# Tuning a minibinder for an alphaproteobacterial RNA-binding protein

The target is an RNA-binding protein from Alphaproteobacteria, possibly just one domain of it.

Target sequence: MRMCGVTRERYPQGALLRFVKGPDGVLVEDVSGRLPGHGVYVVPTVDDIGRLLKKNASAADLETVIRRCGVALSRRFLEGLGLARRAGVIRRGLRELEGLLDAGERPFLIVATDVAANTRQKLEGLLHRYRVDGWVEMLDSETLGAACGWSQTVILAVNDPGLVQRLKSDAARWRMFHHPEQGMPVGS

Starting binder: MELTKKEFKRLKKIISKLISKLAKKYKNGSRKAQDDILYFRFKLSRAKNAADLARVLRLIDKFIQ

Modelled complex:
């Protein structure tokens, strides 16, 4: 658990975005947590990042930081998919998903934002039959497929516990950044 | 420039398809090109009105040049 430097509420560390103060006093985003130095943490919304920069007297240009954060969050998630592909723990499409569910597995599901209505309906029916409560909807099918070395891919299922933990954390930050209206799962 | 809710959703969907075509075209493109396309997707996800949609289209137009 870590405290958000703006809201002052506590969150799982993977739900927050880390910033590090450089020698010039400018806060730099650290999506992967690898930069040296003392970190400050913030709920990864545009508004909260702007407040963090102001509170810490950072000279960083907000638009530039927001652009870099958006790209970095997407890239971080896509790297996780690439890792899952190389580790052989990612499946694609409804047929493979049904096989996992029938075997009693409950994978982490990612669905492209451009999923066709017919495919969405089939997915919803399948998940209802196996009592699965949902998926994360993010990015487009071309981008998701490319991360795995595949062509256009609409449905991805990951079943490795360690990679799932990372992917869920990265997706939650991505969602907070791209769709803050949907809020954090933690109380409203 | 105000749009109805239905018109906004339609235009946003059209722009989303355009960005997906760029993602396909630049699947093996430079890191910069791929990052630009991710940025267009982010800007579209945050769009609230016609001016925001126009801004995304201008970014795409500049990218294509």
């Amino acid at each position: 658990m870590r405290m958000c430097g703006v809201t002052r509420e506590r969150y799982p560390q993977g739900a927050l975005l880390r910033f590090v103060k450089g020698p010039d006093g400018v806060l730099v985003e650290d999506v992967s947590g690898r930069l040296p130095g003392h970190g400050v943490y913030v709920v990864p919304t545009v508004d909260d990042i702007g407040r963090l920069l102001k509170k810490n007297a950072s000279a960083a240009d907000l638009e530039t930081v927001i652009r870099r954060c958006g790209v970095a969050l997407s890239r971080r998630f896509l790297e996780g998919l690439g890792l899952a592909r190389r580790a052989g723990v990612i499946r694609r499409g409804l047929r493979e998903l049904e096989g996992l569910l029938d075997a009693g597995e409950r994978p982490f599901l990612i669905v492209a934002t451009d999923v066709a209505a017919n495919t969405r309906q089939k997915l919803e029916g399948l998940l209802h039959r196996y009592r699965v409560d949902g998926w994360v909807e993010m990015l487009d099918s071309e981008t998701l497929g490319a991360a795995c070395g595949w062509s256009q891919t609409v449905i991805l299922a990951v079943n490795d516990p360690g990679l799932v933990q990372r992917l869920k954390s990265d997706a939650a930050r991505w969602r907070m950044f791209h769709h803050p209206e949907q809020g954090m799962p933690v109380g409203s | 420039m105000e749009l109805t809710k239905k018109e906004f959703k339609r235009l946003k969907k059209i722009i989303s398809k355009l960005i997906s075509k760029l993602a396909k075209k630049y699947k093996n493109g430079s890191r910069k090109a791929q990052d630009d396309i991710l940025y267009f997707r982010f800007k579209l996800s945050r769009a609230k009105n016609a001016a925001d949609l126009a801004r995304v289209l201008r970014l795409i137009d500049k990218f294509i040049q």

Nothing here was measured in a lab: all structures and effects on binding are computational predictions.

## Step 1: Tyr39→Ile

Tyr39, on the binder's second helix, rests against the target's Arg67. For this binder, Tyr39→Ile is predicted to hinder binding severely, so the starting design remains the incumbent, our best so far.

The variant has no reliable placement on the target. An aromatic ring offers arginine a broad, flat face, which short, branched isoleucine probably cannot replace.

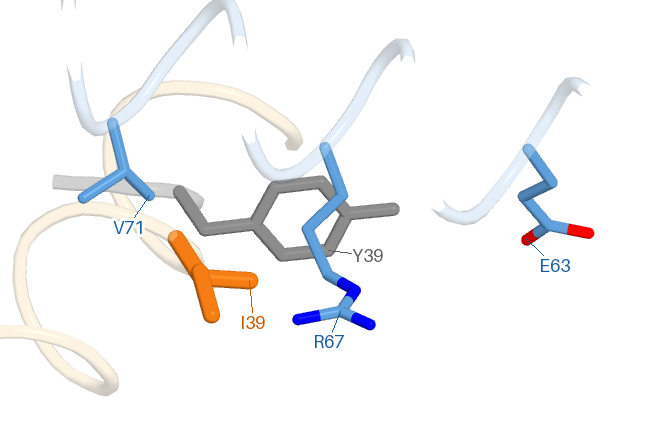
Tyr39→Ile, with the old side chain in gray, the new one in orange, and the target's Glu63, Arg67 and Val71 in blue. Throughout, dashed lines are the polar contacts of just the one model drawn; the text follows the consensus of the predictions, so the two can differ.

## Step 2: Ala23→Ile and Ser45→Arg

On the binder's first helix, Ala23 grazes the target's Asp140, Glu142 and Thr143. On the second, Ser45 touches the target's His178. Computed for this pair: much weaker binding. The incumbent stays.

How the variant would dock is uncertain. Isoleucine may be too greasy for that polar patch, or arginine too long and charged for its site, but we can't separate the two.

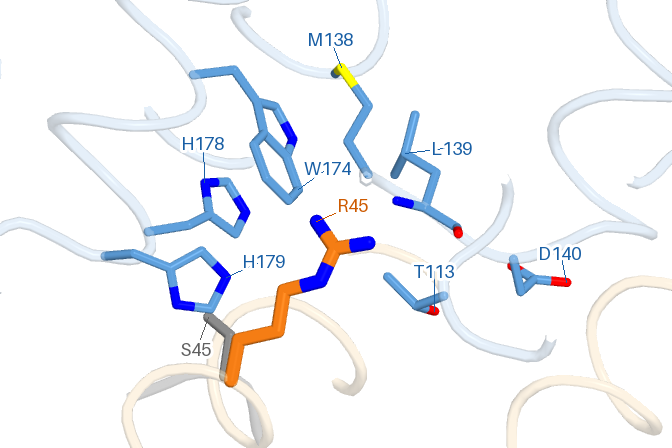
Ser45→Arg, laid onto the earlier design's pose, near the target's Asp140, Trp174, His178 and His179.

## Step 3: Ser20→Lys and Asp36→Tyr

The binder's Ser20, in the first helix, brushes the target's Asp114, Asp140 and Glu142. Its Asp36, in the second, forms a salt bridge with the target's Arg67. Per the model, these swaps probably lower affinity sharply, and both are dropped.

No convincing complex emerges. Tyrosine gives up the charge that paired with Arg67. Lysine looks like a match for the acidic patch, though it may not fit where serine does.

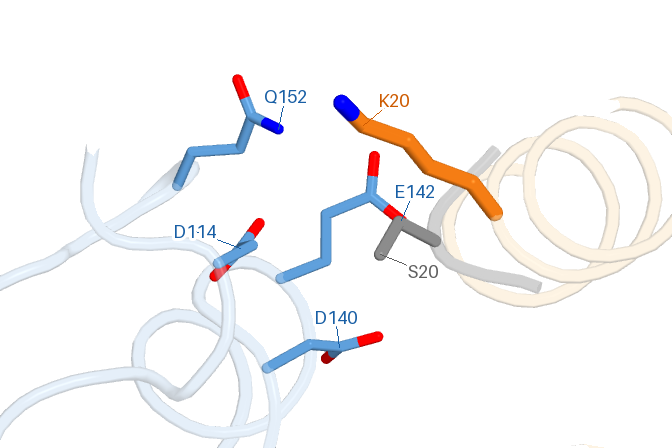
Ser20→Lys beside the target's Asp114, Asp140, Glu142 and Gln152.

## Step 4: Arg41→Lys

Arg41, in the binder's second helix, lies against the target's Asp140 and forms a salt bridge with it. Introduced into this binder, Arg41→Lys is a predicted setback for binding, so arginine stays.

Lysine keeps the Asp140 contacts, adds a salt bridge to the target's Glu142 and hydrogen-bonds to its Thr143. Elsewhere, the binder's Gln34 loses a hydrogen bond to the target's Arg75. These contacts don't clearly explain the decline, though arginine's flat, forked tip may suit Asp140 better.

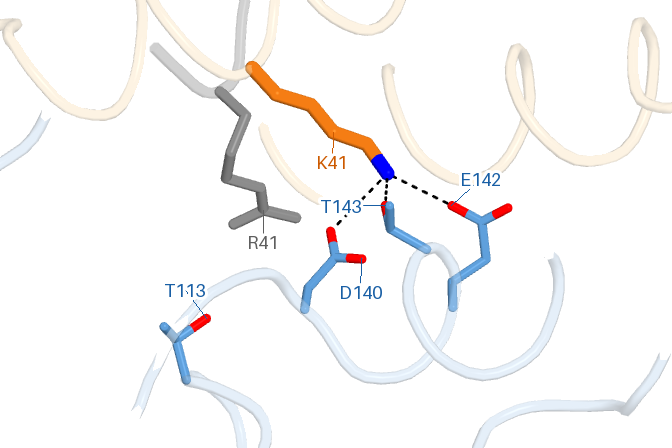
Arg41→Lys with the target's Thr113, Asp140, Glu142 and Thr143.

## Step 5: Asp36→Ile and Arg46→Met

The binder's Asp36 pairs with the target's Arg67, while its Arg46, farther along the same helix, leans on the target's Val46 and His178. Here's my read on the prediction: probably a large loss in affinity. Neither swap is kept.

The model cannot place this variant with confidence. Both swaps trade a charge for a hydrophobic side chain. The missing Asp36 salt bridge is a plausible cause, but methionine could contribute too.

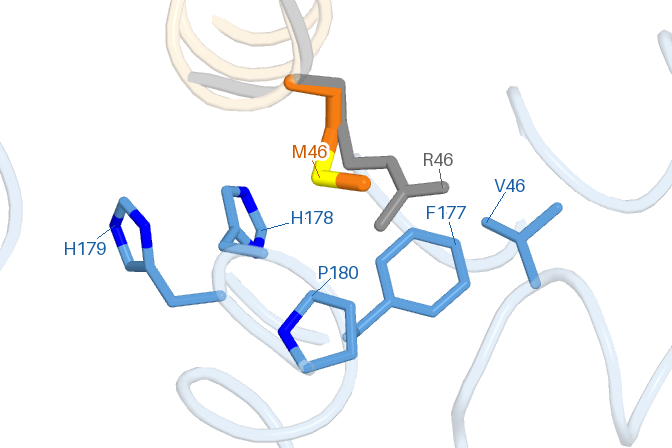
Arg46→Met, laid onto the earlier design's pose, near the target's Val46, Phe177, His178 and Pro180.

## Step 6: Lys27→Pro and Phe42→Leu

Lys27, in the loop between the binder's helices, touches the target's Ala146 and hydrogen-bonds to the backbone of its Trp150. The binder's Phe42 nestles among the target's Ile66, Phe177 and His178. The double variant is predicted to bind the target worse, and the incumbent holds.

Its docking is unresolved. Proline cannot donate that hydrogen bond and stiffens the loop, while leucine would fill less of the largely hydrophobic pocket. Either could account for the result.

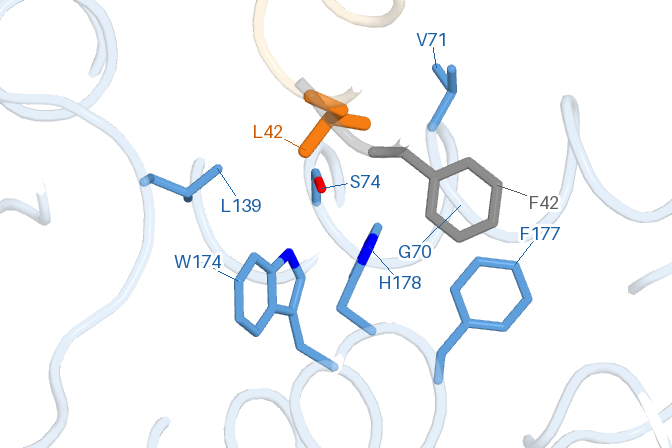
Phe42→Leu among the target's Gly70, Val71, Trp174, Phe177 and His178.

## Step 7: Ala23→Thr

The binder's Ala23 makes only glancing contact with the target's Asp140, Glu142 and Thr143. For this binder, Ala23→Thr is predicted to help binding greatly, and the variant becomes the incumbent.

Threonine sits snugly against Glu142 and Thr143. Elsewhere, the binder's Phe42 gains contact with the target's Gly70, and its Arg46 hydrogen-bonds to the backbone of the target's Phe177. A slightly larger, polar side chain seems to fill a gap and settle the helices. Step 2's isoleucine is bulkier and lacks the hydroxyl, though its companion swap clouds the comparison.

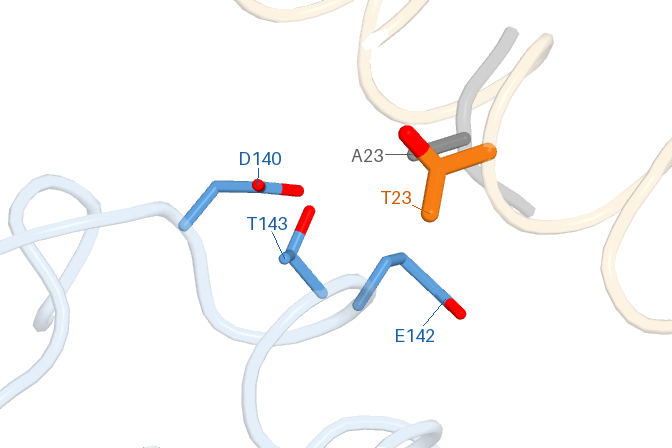
Ala23→Thr next to the target's Asp140, Glu142 and Thr143.

## Step 8: Ser16→Gln

Ser16, in the binder's first helix, has no consistent contact with the target. Computed for Ser16→Gln: much weaker binding. We keep serine.

Glutamine makes no lasting contact either, and the binder's Arg41 even gains a hydrogen bond to the target's Thr143. The contacts leave this result unexplained.

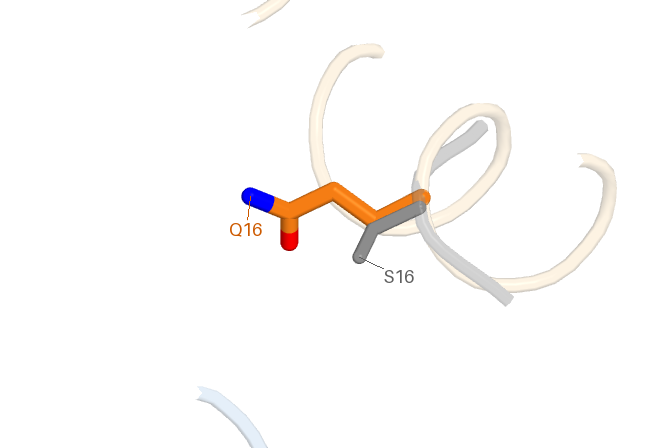
Ser16→Gln, with no target residue close enough to be drawn.

## Step 9: Lys24→Arg and Ser45→Ile

Lys24, in the binder's first helix, lies against the target's Glu142. The binder's Ser45 now only skims the target's His178 and His179. Per the model, the pair probably boosts affinity, and both swaps join the incumbent.

Arg24 keeps the Glu142 contact, adds a salt bridge to it and hydrogen-bonds to the target's Gln152. Ile45 settles against the target's Trp174, His178 and His179, while the binder's Phe42 loses touch with Gly70. Those rings plausibly prefer a compact hydrophobe to either serine or step 2's arginine. Still, neither swap can claim the gain alone.

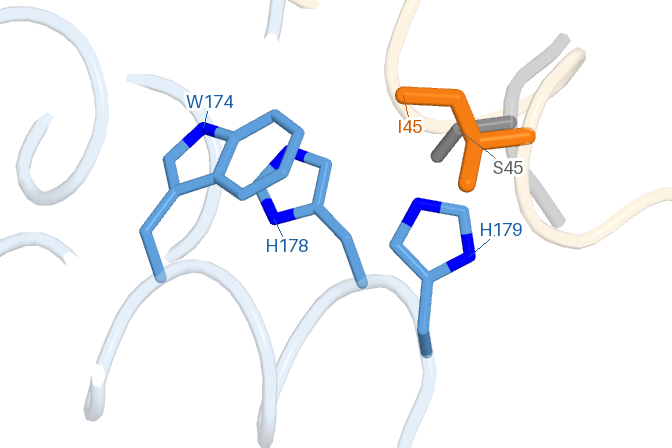
Ser45→Ile with the target's Trp174, His178 and His179.

## Step 10: Asp35→Tyr

Asp35, in the binder's second helix, touches the target's Val71 and forms a salt bridge with its Arg75. Introduced into this binder, Asp35→Tyr is a major predicted setback for binding, and it is discarded.

No dependable binding arrangement appears. This swap stands alone, so the position clearly matters in the model. Tyrosine probably costs the charge pairing, and may also crowd Val71.

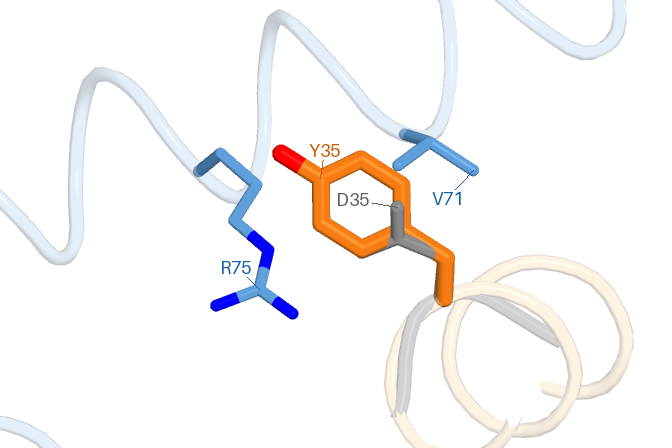
Asp35→Tyr, laid onto the earlier design's pose, beside the target's Val71 and Arg75.

## Step 11: Asp36→Tyr and Leu38→Asn

The binder's Asp36 bridges to the target's Arg67, and its Leu38 rests on the target's Val71 and Ser74. My read on this prediction: probably a steep loss in affinity. The incumbent is unchanged.

The variant's position on the target is unclear. Asparagine puts a polar group where leucine covered Val71. Meanwhile, every variant lacking Asp36 has fared badly, which suggests its salt bridge matters, although each carried another swap.

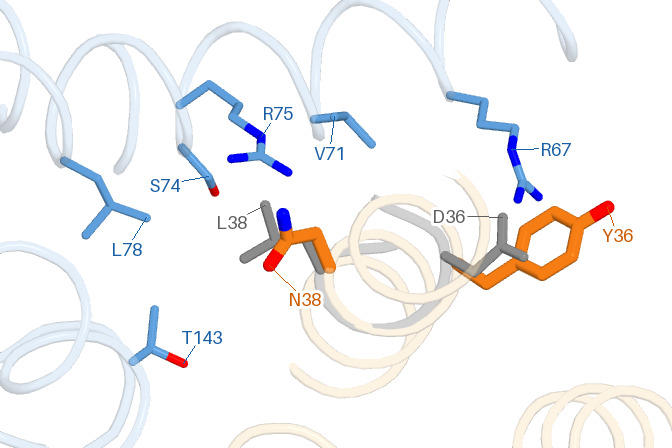
Leu38→Asn and Asp36→Tyr, laid onto the earlier design's pose, near the target's Arg67, Val71, Ser74 and Arg75.

## Step 12: Arg24→Tyr and Tyr39→Trp

The binder's Arg24 has its salt bridge to the target's Glu142 and hydrogen bond to Gln152. Its Tyr39 lies on the target's Arg67 and here hydrogen-bonds to Glu63. In the model, this variant probably binds about equally well, so the incumbent stays.

Tyr24 still touches Glu142 but loses the polar bonds. Trp39 gives up the hydrogen bond and spreads across the target's Glu63, Ile66 and Arg67. The binder's Arg31 gains a backbone hydrogen bond to the target's Arg75, while its Lys27 lets go of Ala146 and Trp150, and its Arg46 of the target's Val46. Gains and losses may cancel. Together with step 1, this suggests position 39 needs an aromatic ring.

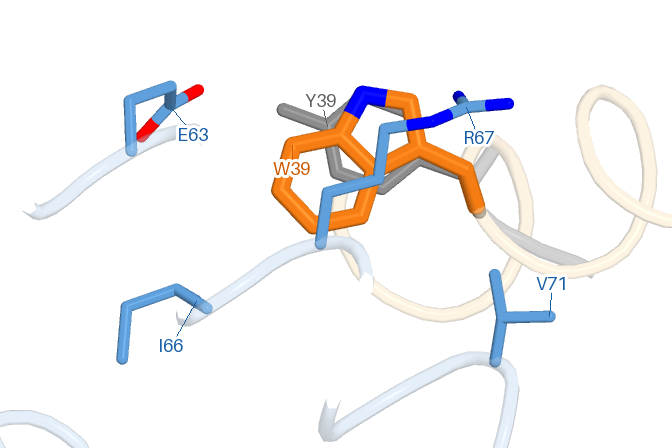
Tyr39→Trp with the target's Glu63, Ile66, Arg67 and Val71.

## Step 13: Lys27→Arg and Lys32→Glu

The binder's loop residue Lys27 contacts the target's Ala146 and the Trp150 backbone. Lys32, in the binder's second helix, has no regular partner on the target. For this binder, the pair is predicted to help binding, and both swaps are carried forward.

Arg27 makes the same contacts as lysine, Glu32 stays off the interface, and the binder's Arg46 loses contact with the target's His178. None of that explains the gain. Arginine may hold the backbone more steadily, or glutamate may ease repulsion near the target's arginines.

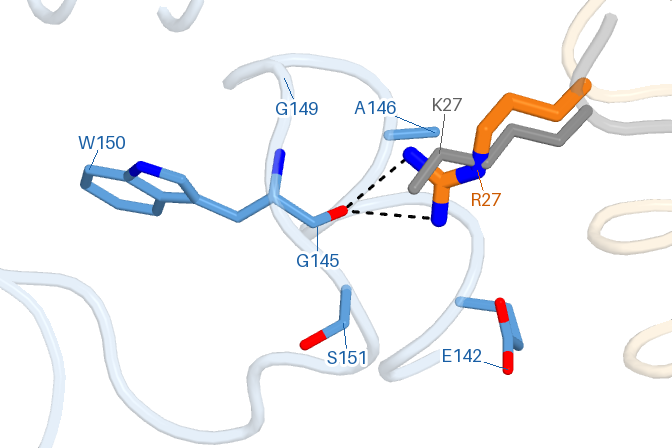
Lys27→Arg near the target's Glu142, Ala146, Trp150 and Ser151.

## Step 14: Ser20→Arg and Asp35→Thr

The binder's Ser20 now hydrogen-bonds to the target's Asp140, and its Asp35 still meets the target's Val71 and Arg75. Computed for these swaps: far weaker binding. Both are set aside.

The model finds no trustworthy fit. Threonine is small, so this result and step 10 are both consistent with a need for negative charge at position 35. But arginine at position 20, like lysine in step 3, may also be too long.

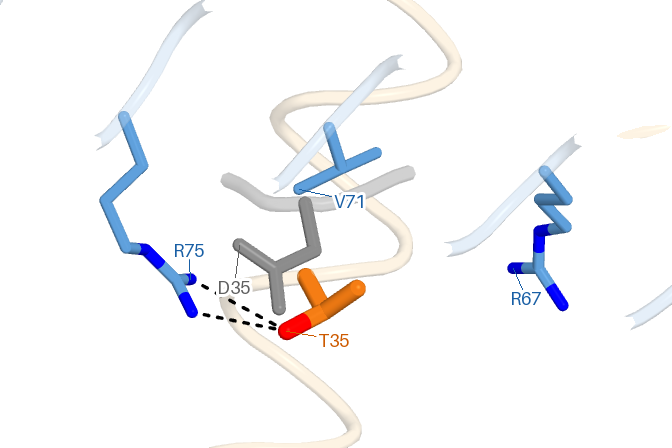
Asp35→Thr beside the target's Arg67, Val71 and Arg75.

## Step 15: Arg24→Gln and Arg41→Tyr

The binder's Arg24 forms a salt bridge with the target's Glu142. Its Arg41 forms another with the target's Asp140 and touches Leu139. Per the model, the pair probably lowers affinity substantially, and the incumbent stands.

The bound arrangement is again uncertain. Both swaps remove positive charge facing an acidic patch. Position 24 went uncharged in step 12 without a net loss, whereas even lysine fell short at 41, so I suspect Arg41 more, without proof.

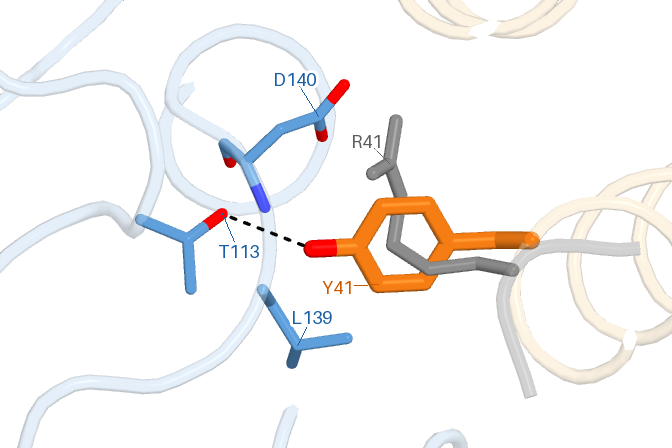
Arg41→Tyr near the target's Thr113, Leu139 and Asp140.

## What this target wants

The best design comes from step 13 and carries Ala23→Thr, Lys24→Arg, Lys27→Arg, Lys32→Glu and Ser45→Ile. It has a confidently modelled interface and is predicted to bind far better than the starting binder.

Final binder: MELTKKEFKRLKKIISKLISKLTRKYRNGSREAQDDILYFRFKLIRAKNAADLARVLRLIDKFIQ

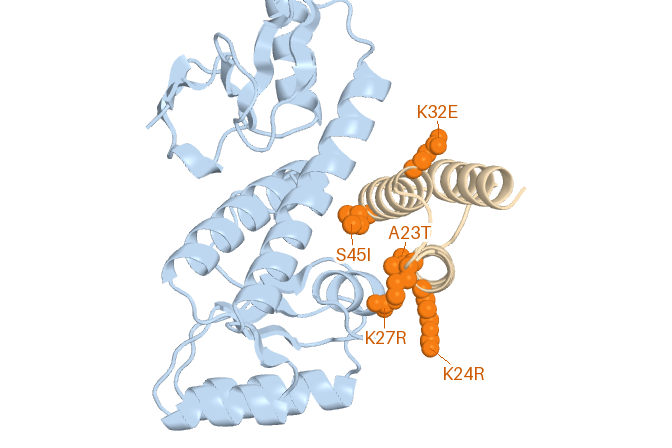
The final complex, with the target in pale blue, the binder in pale orange and the side chains that differ from the start as orange spheres.

The predictions favor matching charges along the binder's second helix: Asp35 for the target's Arg75, Asp36 for its Arg67, and Arg41 for its Asp140. Around these, they favor an aromatic at 39 over the target's Arg67, Leu38 on its Val71, Phe42 by its Ile66 and Phe177, and Ile45 against its Trp174 and histidines. The binder's Arg46 reaches the target's Phe177 backbone.

On the binder's first helix, they favor small polar residues, Ser20 and especially Thr23, facing the target's Asp140 to Thr143 stretch. Arg24 pairs with the target's Glu142, and Arg27 in the loop holds its Trp150 backbone.

The clearest predicted penalties come from isoleucine at binder position 39, tyrosine at 35, lysine at 41 and, for unknown reasons, glutamine at 16. Paired swaps also caution, less firmly, against removing Asp36, shrinking Phe42, making position 38 polar, putting proline at 27, or placing long, positively charged side chains at 20 or 45.